Mutational analysis of a nanobody designed against a MoaD/ThiS family protein

The target was a MoaD/ThiS family protein from Xanthomonadaceae.

Target sequence: MDRKEDGAAASAPSLADVVVLIPSGLRRFTGQAGSVDVQAETVGQALRLISDQYPLLRTQMFAGDQQLRRFINVFLNSKDIRFLQQEQTPLRPQDVITILPAIAGG

Starting nanobody, numbered sequentially rather than by an antibody scheme: QVQLQESGGGLVQPGGSLRLSCAASGSITDDDEVGWYRQAPGKQREPVAISLNIGFLLYAEPVKGRFTISRDNAQNKVYLQMNSLKPEDTAVYYCWLLDVLLETDSWGQGTQVTVSS

Structure prediction before any mutation:
Amino acid sequence: MDRKEDGAAASAPSLADVVVLIPSGLRRFTGQAGSVDVQAETVGQALRLISDQYPLLRTQMFAGDQQLRRFINVFLNSKDIRFLQQEQTPLRPQDVITILPAIAGG
Amino acid sequence: QVQLQESGGGLVQPGGSLRLSCAASGSITDDDEVGWYRQAPGKQREPVAISLNIGFLLYAEPVKGRFTISRDNAQNKVYLQMNSLKPEDTAVYYCWLLDVLLETDSWGQGTQVTVSS
Repeated sequence: MDRKEDGAAASAPSLADVVVLIPSGLRRFTGQAGSVDVQAETVGQALRLISDQYPLLRTQMFAGDQQLRRFINVFLNSKDIRFLQQEQTPLRPQDVITILPAIAGG
Repeated sequence: QVQLQESGGGLVQPGGSLRLSCAASGSITDDDEVGWYRQAPGKQREPVAISLNIGFLLYAEPVKGRFTISRDNAQNKVYLQMNSLKPEDTAVYYCWLLDVLLETDSWGQGTQVTVSS
């Protein structure tokens, strides 16, 4: 399956190799890994892949209905995805996703 | 559930300023997220300014440098200082609060801001 240059990434779905940075407060749930490499098309897909790989991290990031907890803030290349396309925000190769939980009740 | 009430909207000329205020019916804690969204006619509601906690603030690109969000947790108030207003800022502005412990959000009823000569 050939995937060649596309002038508009949003018009053709494609997997991108990206890095998800894990904040120090969550690293005990990823075996002390500070970053995780994933292949994904969107921010939401990347987050779900990581939560599937690390079940203990999943419980910190997602509610029982598979929704990202509202206090989990997600950045794509230093921009909060609320100001982009949320979980549908498309990824490009070598993008960096950063997870920043609010410091809530403990 | 916390109830929110905005005030301070109105008609202003381009280049003018307005200060929006939002009164919350319950306590706002340091961990709560608070902010302002806006909705122009025919457009989707969009975030304008969000305070993740007292020291961490986010702004939409079109308002950066012109708008300032602040909060007074002791008074259960959230503010939006809007300077150098442009016609493009015309919208209904909504106060928003996310209760981090309950994982629920609350919305105000909105206040109209109109920037026109």

All structures and outcomes described here are computed predictions, with no binding measurements behind them.

The first design, Leu52→Ile/Leu98→Val/Asp105→Gln, was far inferior to the starting nanobody by the score. Originally, Leu52 in CDR2 had rested against target Asn73, while in CDR3 Leu98 packed against target Arg70 and Asp105 formed a salt bridge with it. The variant could not be placed reliably on the target. Shortening one partner of Arg70 and neutralising the other may have contributed, and the starting nanobody remained the working design.

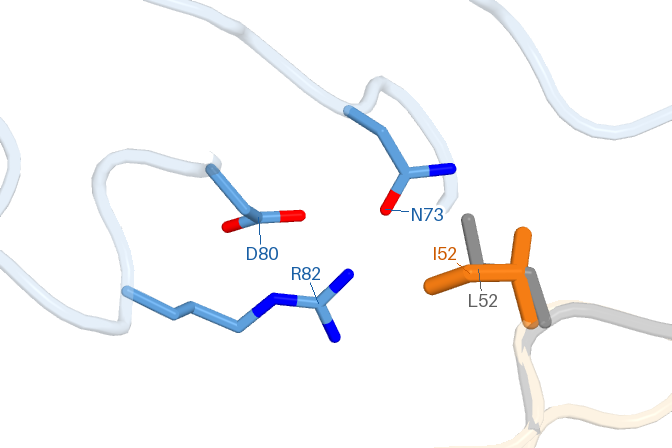
Leu52→Ile overlaid on the earlier pose near target Asn73, Asp80 and Arg82, with the old side chain gray, the new one orange and target residues blue. The close-ups each come from a single predicted structure, whose polar contacts are dashed; only those that persist from model to model count as bonds in the text.

With Ile50→Arg/Leu52→Thr/Tyr59→Val/Glu103→Asp, the modelled interface deteriorated sharply, and no dependable pose emerged. Binder Ile50 had lain against target Arg82 and Phe83, so an arginine there plausibly brought like charges together. Binder Glu103 had paired with target Arg69 and touched Phe71, which the shorter aspartate might struggle to reach.

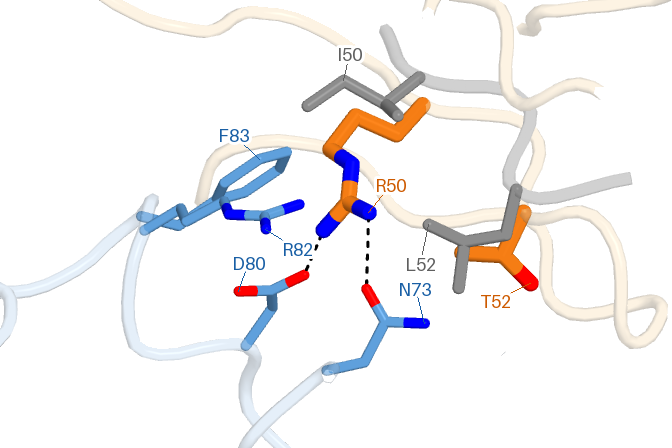
Ile50→Arg/Leu52→Thr beside target Asn73, Asp80, Arg82 and Phe83.

Glu33→Val/Leu101→Tyr proved greatly inferior by the score and left the binding mode uncertain. Glu33 in CDR1 had supplied a hydrogen bond to target Asn73 and a salt bridge to Arg82, neither of which a valine side chain can form. Since binder Leu101 had no persistent contact, the polar loss was the likelier cause.

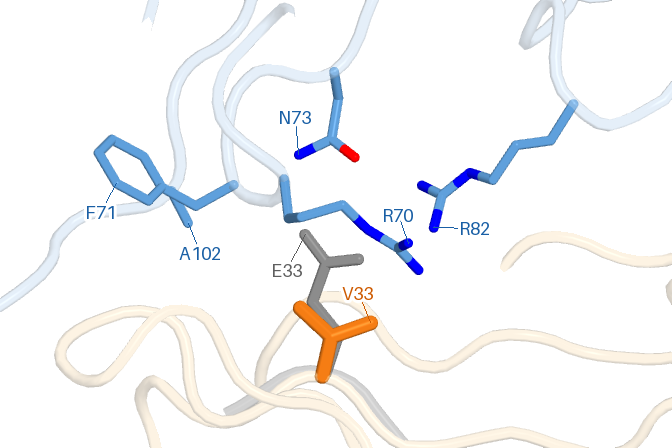
Glu33→Val overlaid on the earlier pose, with target Arg70, Phe71, Asn73, Arg82 and Ala102.

Tyr59→His/Val100→Leu improved the modelled interface and became the working design. Binder residue 59 still only grazed target Phe83, and residue 100 still lay against target Phe71, whose ring the longer leucine may have fitted better. Elsewhere, binder Ile54 gained contact with the target's own Leu100, while binder Glu33 lost its hydrogen bond to Asn73 and Leu58 its packing against target Phe75. These mixed changes did not clearly explain the gain.

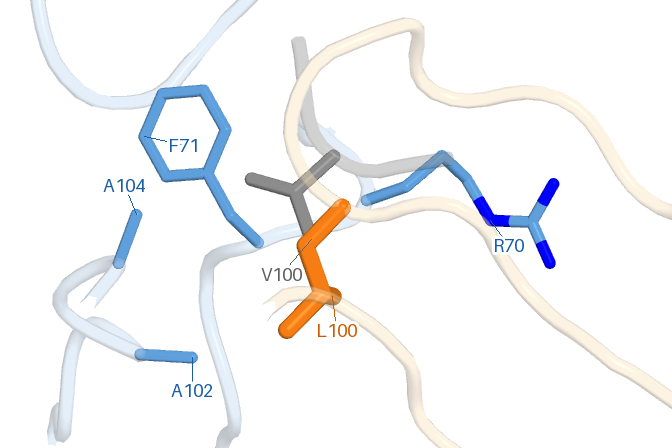
Val100→Leu among target Arg70, Phe71, Ala102 and Ala104.

On this background, Glu33→Tyr/Leu52→Asp/His59→Met was far inferior by the score, yielding no trustworthy complex. Tyrosine removed the charge that had paired with target Arg82 and added a bulky ring. Aspartate put a charge where leucine had lightly touched target Asn73, Phe75 and Arg82, possibly at a cost in desolvation. Binder His59 had been only marginally involved.

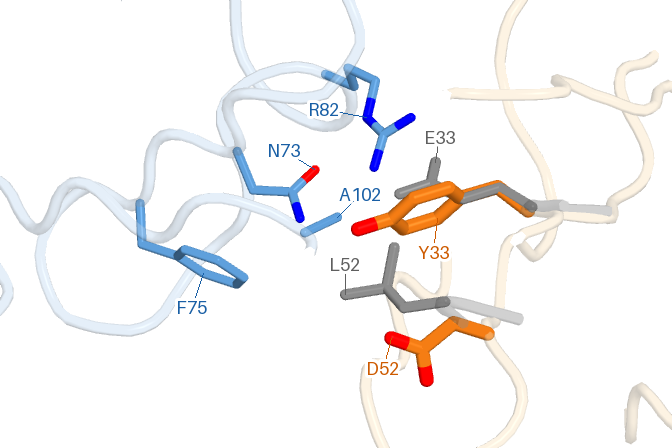
Glu33→Tyr/Leu52→Asp overlaid on the earlier pose, with target Asn73, Phe75, Arg82 and Ala102.

After Trp96→Tyr/Asp105→Ser, the modelled interface deteriorated. Tyrosine formed a hydrogen bond to target Arg82, which tryptophan had only brushed, and binder Phe56 gained packing against target Phe75. However, serine replaced the salt bridge to target Arg70 with a hydrogen bond, binder Glu103 lost its contacts with that arginine, and binder Ile54 left target Leu100. The reduced hold on Arg70 probably outweighed the additions.

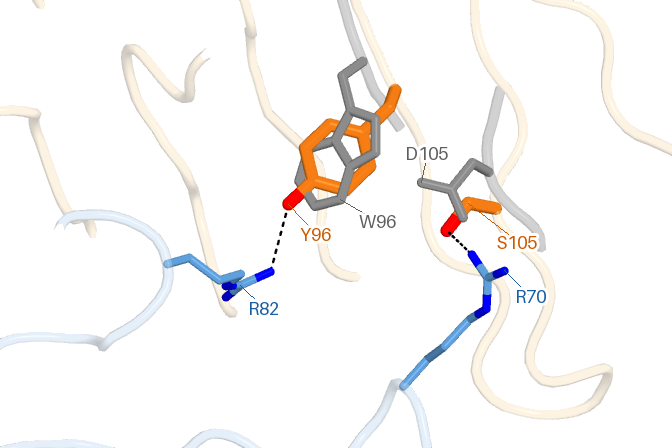
Trp96→Tyr/Asp105→Ser beside target Arg70 and Arg82.

The design carrying Asp31→Gln/Glu103→Gln was markedly inferior by the score. Binder residue 31, previously without a stable partner, reached the backbone of target Gly105. Binder Gln103 kept a hydrogen bond to the Arg70 backbone but gave up the salt bridge to target Arg69 and the packing against Arg70 and Phe71. Because glutamine and glutamate are similar in size, this suggested that the negative charge mattered.

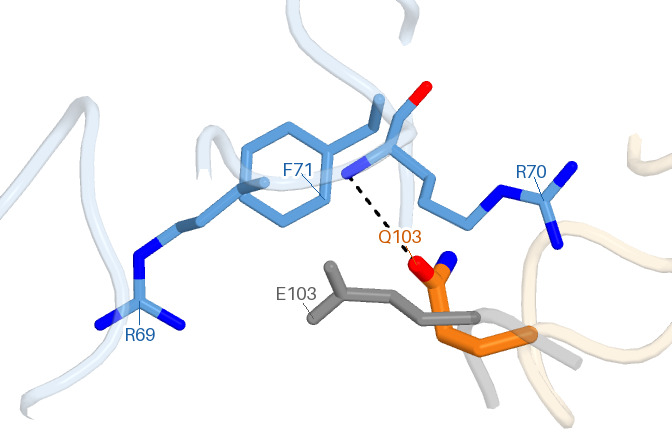
Glu103→Gln with target Arg69, Arg70 and Phe71.

Asp31→Asn/Glu33→Gln/His59→Tyr/Leu102→Thr was superior by the score, and all four mutations entered the working design. Gln33 exchanged the salt bridge to target Arg82 for hydrogen bonds to both Asn73 and Arg82, a role that may suit an amide able to donate and accept. Asn31 and the restored Tyr59 only skimmed target Ile103 and Phe83, respectively, and Thr102 had no regular partner. Binder Leu58 regained target Phe75, while Ile54 lost target Leu100. Gln33 was a plausible source of the gain, although its effect was not isolated.

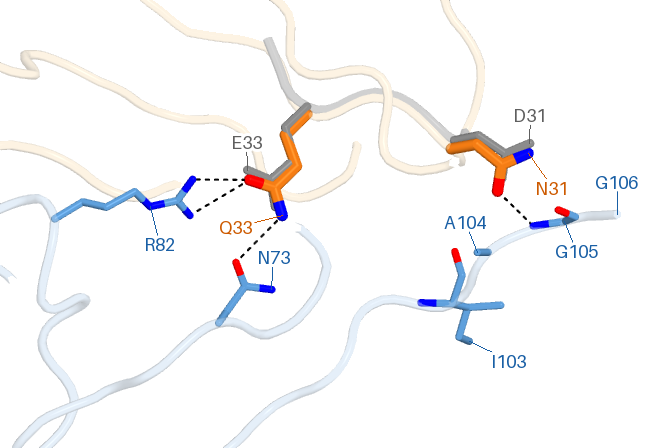
Glu33→Gln/Asp31→Asn near target Asn73, Arg82, Ile103, Ala104 and Gly105.

Under the double reversion Gln33→Glu/Leu100→Val, the modelled interface deteriorated substantially. Glutamate recovered the salt bridge to target Arg82 but lacked the hydrogen bond to Asn73, and valine met target Phe71 with a smaller side chain. New contacts from binder Asn53 to target Ala102 and from binder Ile54 to target Leu100 did not compensate. The result supported Gln33, binder Leu100 or both.

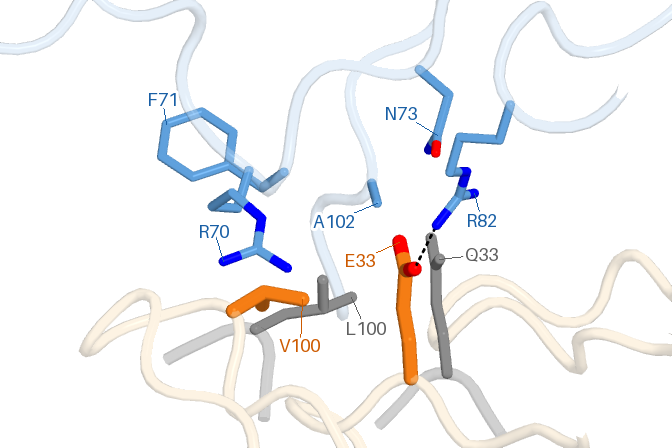
Gln33→Glu/Leu100→Val with target Arg70, Phe71, Asn73, Arg82 and Ala102.

Leu52→Thr/Leu98→Asp was much inferior by the score, and its orientation on the target was unresolved. Although aspartate might seem a natural partner for target Arg70, binder Leu98 had packed against that residue while Asp105 already supplied a countercharge. Lost nonpolar surface, there or at the lightly engaged binder position 52, was a possible explanation.

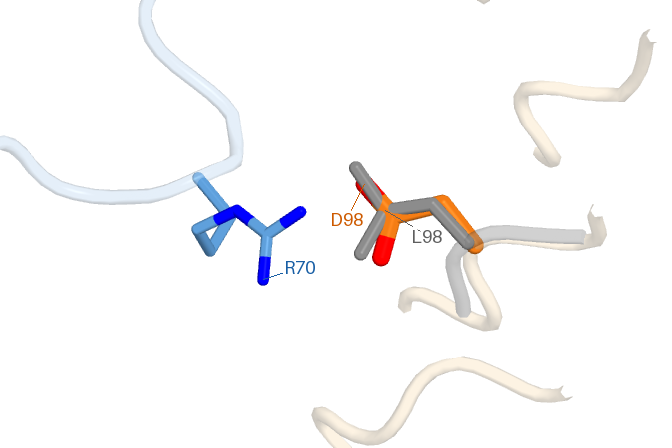
Leu98→Asp overlaid on the earlier pose beside target Arg70.

Introducing Leu58→Ile/Tyr59→His/Asp105→Phe made the modelled interface deteriorate severely, with no convincing pose. Binder Leu58 had spanned target Phe75, Asp80 and Phe83, a fit that a differently branched side chain could disturb. Phenylalanine could not maintain the salt bridge to target Arg70. His59, present in an earlier working design, seemed less likely to be responsible.

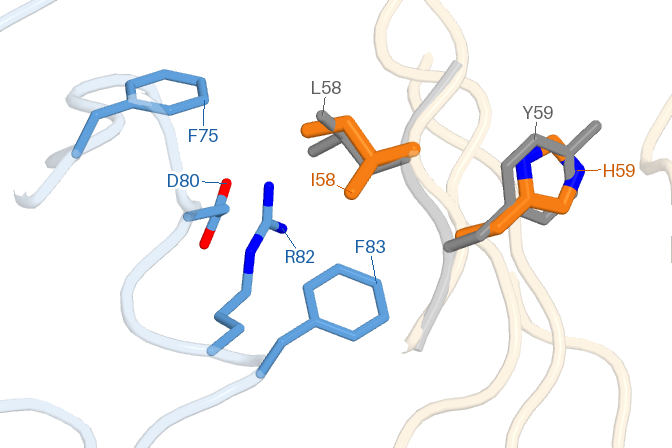
Leu58→Ile/Tyr59→His overlaid on the earlier pose, with target Phe75, Asp80, Arg82 and Phe83.

Tyr59→His/Leu100→Ile/Asp105→Ser was inferior by the score, and by a wide margin. Histidine stayed at the fringe of target Phe83, and isoleucine kept target Phe71 while adding Ala102. Serine again offered target Arg70 a hydrogen bond in place of a salt bridge. That recurring loss pointed to the charge of Asp105, though isoleucine's shape may also have mattered.

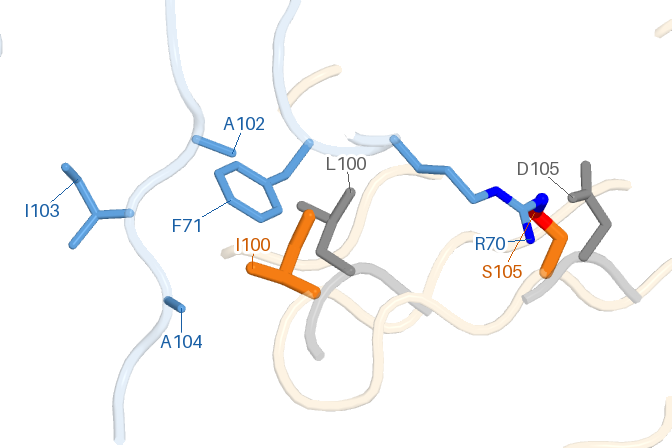
Leu100→Ile/Asp105→Ser among target Arg70, Phe71, Ala102, Ile103 and Ala104.

For Ile50→Phe/Leu52→Arg/Leu58→Ile/Asp105→Gly, the deterioration of the modelled interface was large, and no placement was reliable. Three mutations reshaped the aliphatic CDR2 surface that had faced target Phe75, Asp80, Arg82 and Phe83, adding bulk and positive charge. Glycine removed the acidic partner of target Arg70. Either disruption could have been sufficient.

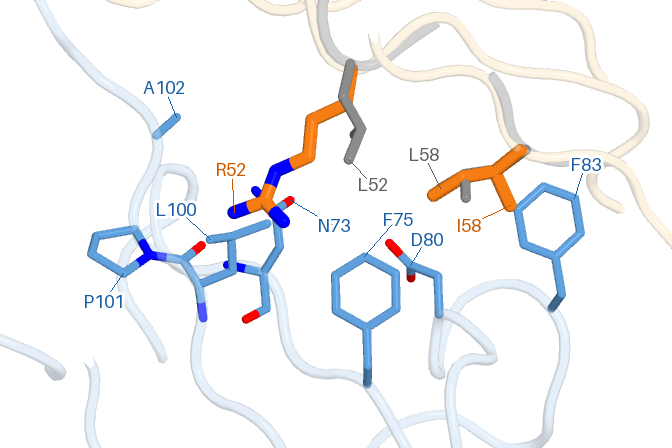
Leu58→Ile/Leu52→Arg overlaid on the earlier pose, with target residues including Asn73, Phe75, Asp80 and Phe83.

Asn31→Asp/Ile54→Glu/Leu100→Val was inferior to the working design by the score. Asp31 packed against target Ala104 and hydrogen-bonded to the Gly105 backbone, binder residue 54 remained without a consistent contact, and valine still met target Phe71. The outcome fitted a preference for leucine at binder position 100, but the pose also shifted, which obscured the cause.

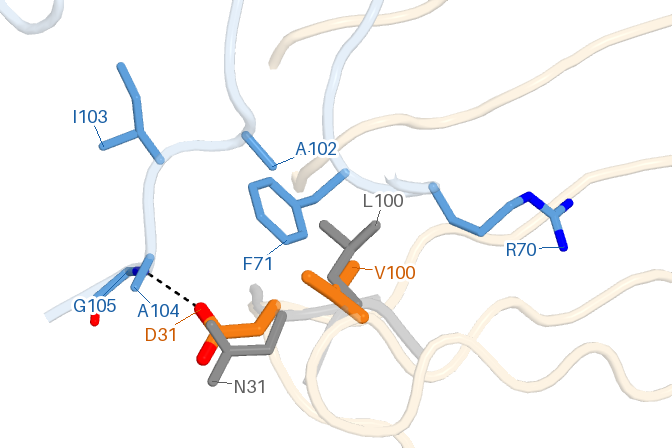
Leu100→Val/Asn31→Asp near target Arg70, Phe71, Ala102, Ile103, Ala104 and Gly105.

With Asp30→Glu/Ile50→Val/Leu100→Glu/Asp105→Ser, the modelled interface deteriorated greatly, and the nanobody had no well-defined position. Binder Asp30 had scarcely reached target Ile103, so the other mutations were more probable causes. They trimmed the side chain lying on target Arg82 and Phe83, gave target Phe71 a charged neighbour in place of a hydrophobic one, and removed the charge opposite target Arg70.

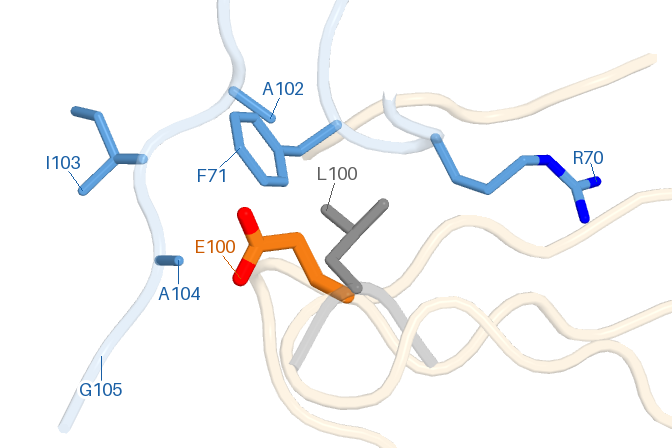
Leu100→Glu overlaid on the earlier pose, with target residues including Arg70, Phe71, Ala102 and Ile103.

With Asp32→Asn/Leu101→Ile/Thr104→Arg, the modelled interface improved, and the mutations were carried into the working design. None of the three binder positions had made a lasting contact before, and afterwards only Ile101 lightly touched target Ile103. The direct contacts therefore did not explain the gain, which may have reflected loop conformation or overall charge.

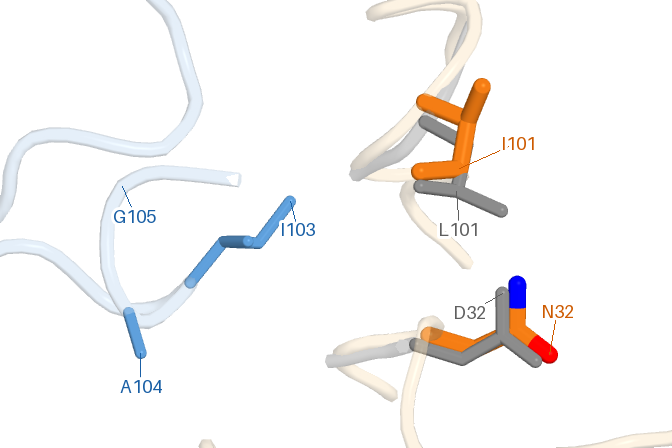
Leu101→Ile/Asp32→Asn near target Ile103, Ala104 and Gly105.

Leu58→Tyr/Leu98→Pro/Leu100→Arg/Asp105→Ser was far inferior by the score and produced no credible pose. Binder Leu58 had covered target Phe75, Asp80 and Phe83, Leu98 and Asp105 had held target Arg70, and binder Leu100 had packed against target Phe71 and Ile103. Altering all of these together probably removed too much complementarity, and proline may also have distorted CDR3.

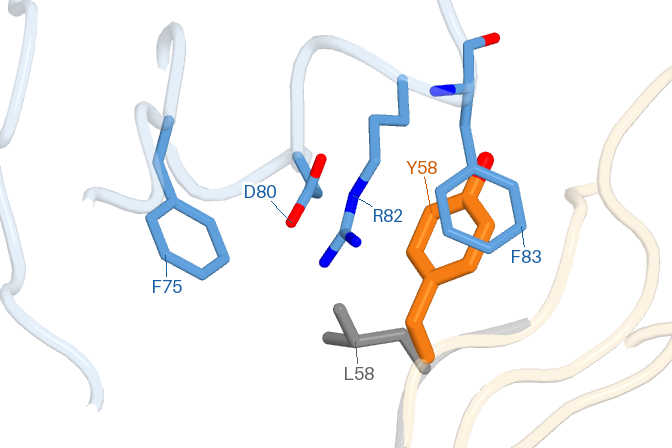
Leu58→Tyr overlaid on the earlier pose, with target Phe75, Asp80, Arg82 and Phe83.

The best design overall differed from the starting nanobody by Asp31→Asn/Asp32→Asn/Glu33→Gln/Val100→Leu/Leu101→Ile/Leu102→Thr/Thr104→Arg. It was far superior to the start by the score, and its interface was predicted with confidence.

Final sequence: QVQLQESGGGLVQPGGSLRLSCAASGSITDNNQVGWYRQAPGKQREPVAISLNIGFLLYAEPVKGRFTISRDNAQNKVYLQMNSLKPEDTAVYYCWLLDLITERDSWGQGTQVTVSS

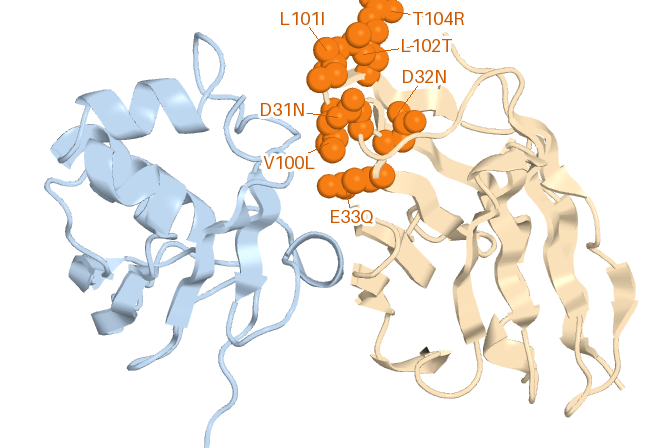
The final complex, with the target pale blue, the binder pale orange and side chains that differ from the start shown as orange spheres.

Taken together, the predictions favoured a binder that met the target's Arg69, Arg70 and Phe71 loop with both acidic and aliphatic side chains. In CDR3, this meant Glu103 opposite Arg69, Asp105 and Leu98 on Arg70, and Leu100 against Phe71 and target Ile103. At target Asn73 and Arg82, the preferred designs used a neutral hydrogen-bonding residue, binder Gln33. The surface around target Phe75 and Phe83 was best served by nonpolar residues, chiefly binder Ile50 and Leu58, supported by framework Pro47 and Ala60. Binder Leu52 and Phe56 packed against target Asn73 and Leu100, respectively, and binder Glu61 formed a salt bridge with target Lys79.

The predictions disfavoured designs that neutralised binder position 103 or 105, put valine or tyrosine at 33, or introduced charge or a different shape at 50, 52, 58, 98 or Leu100. Peripheral binder positions 31, 32, 101, 102 and 104 left more room for change. Because every design combined several mutations, these preferences remain inferences about predicted binding rather than isolated effects of single residues.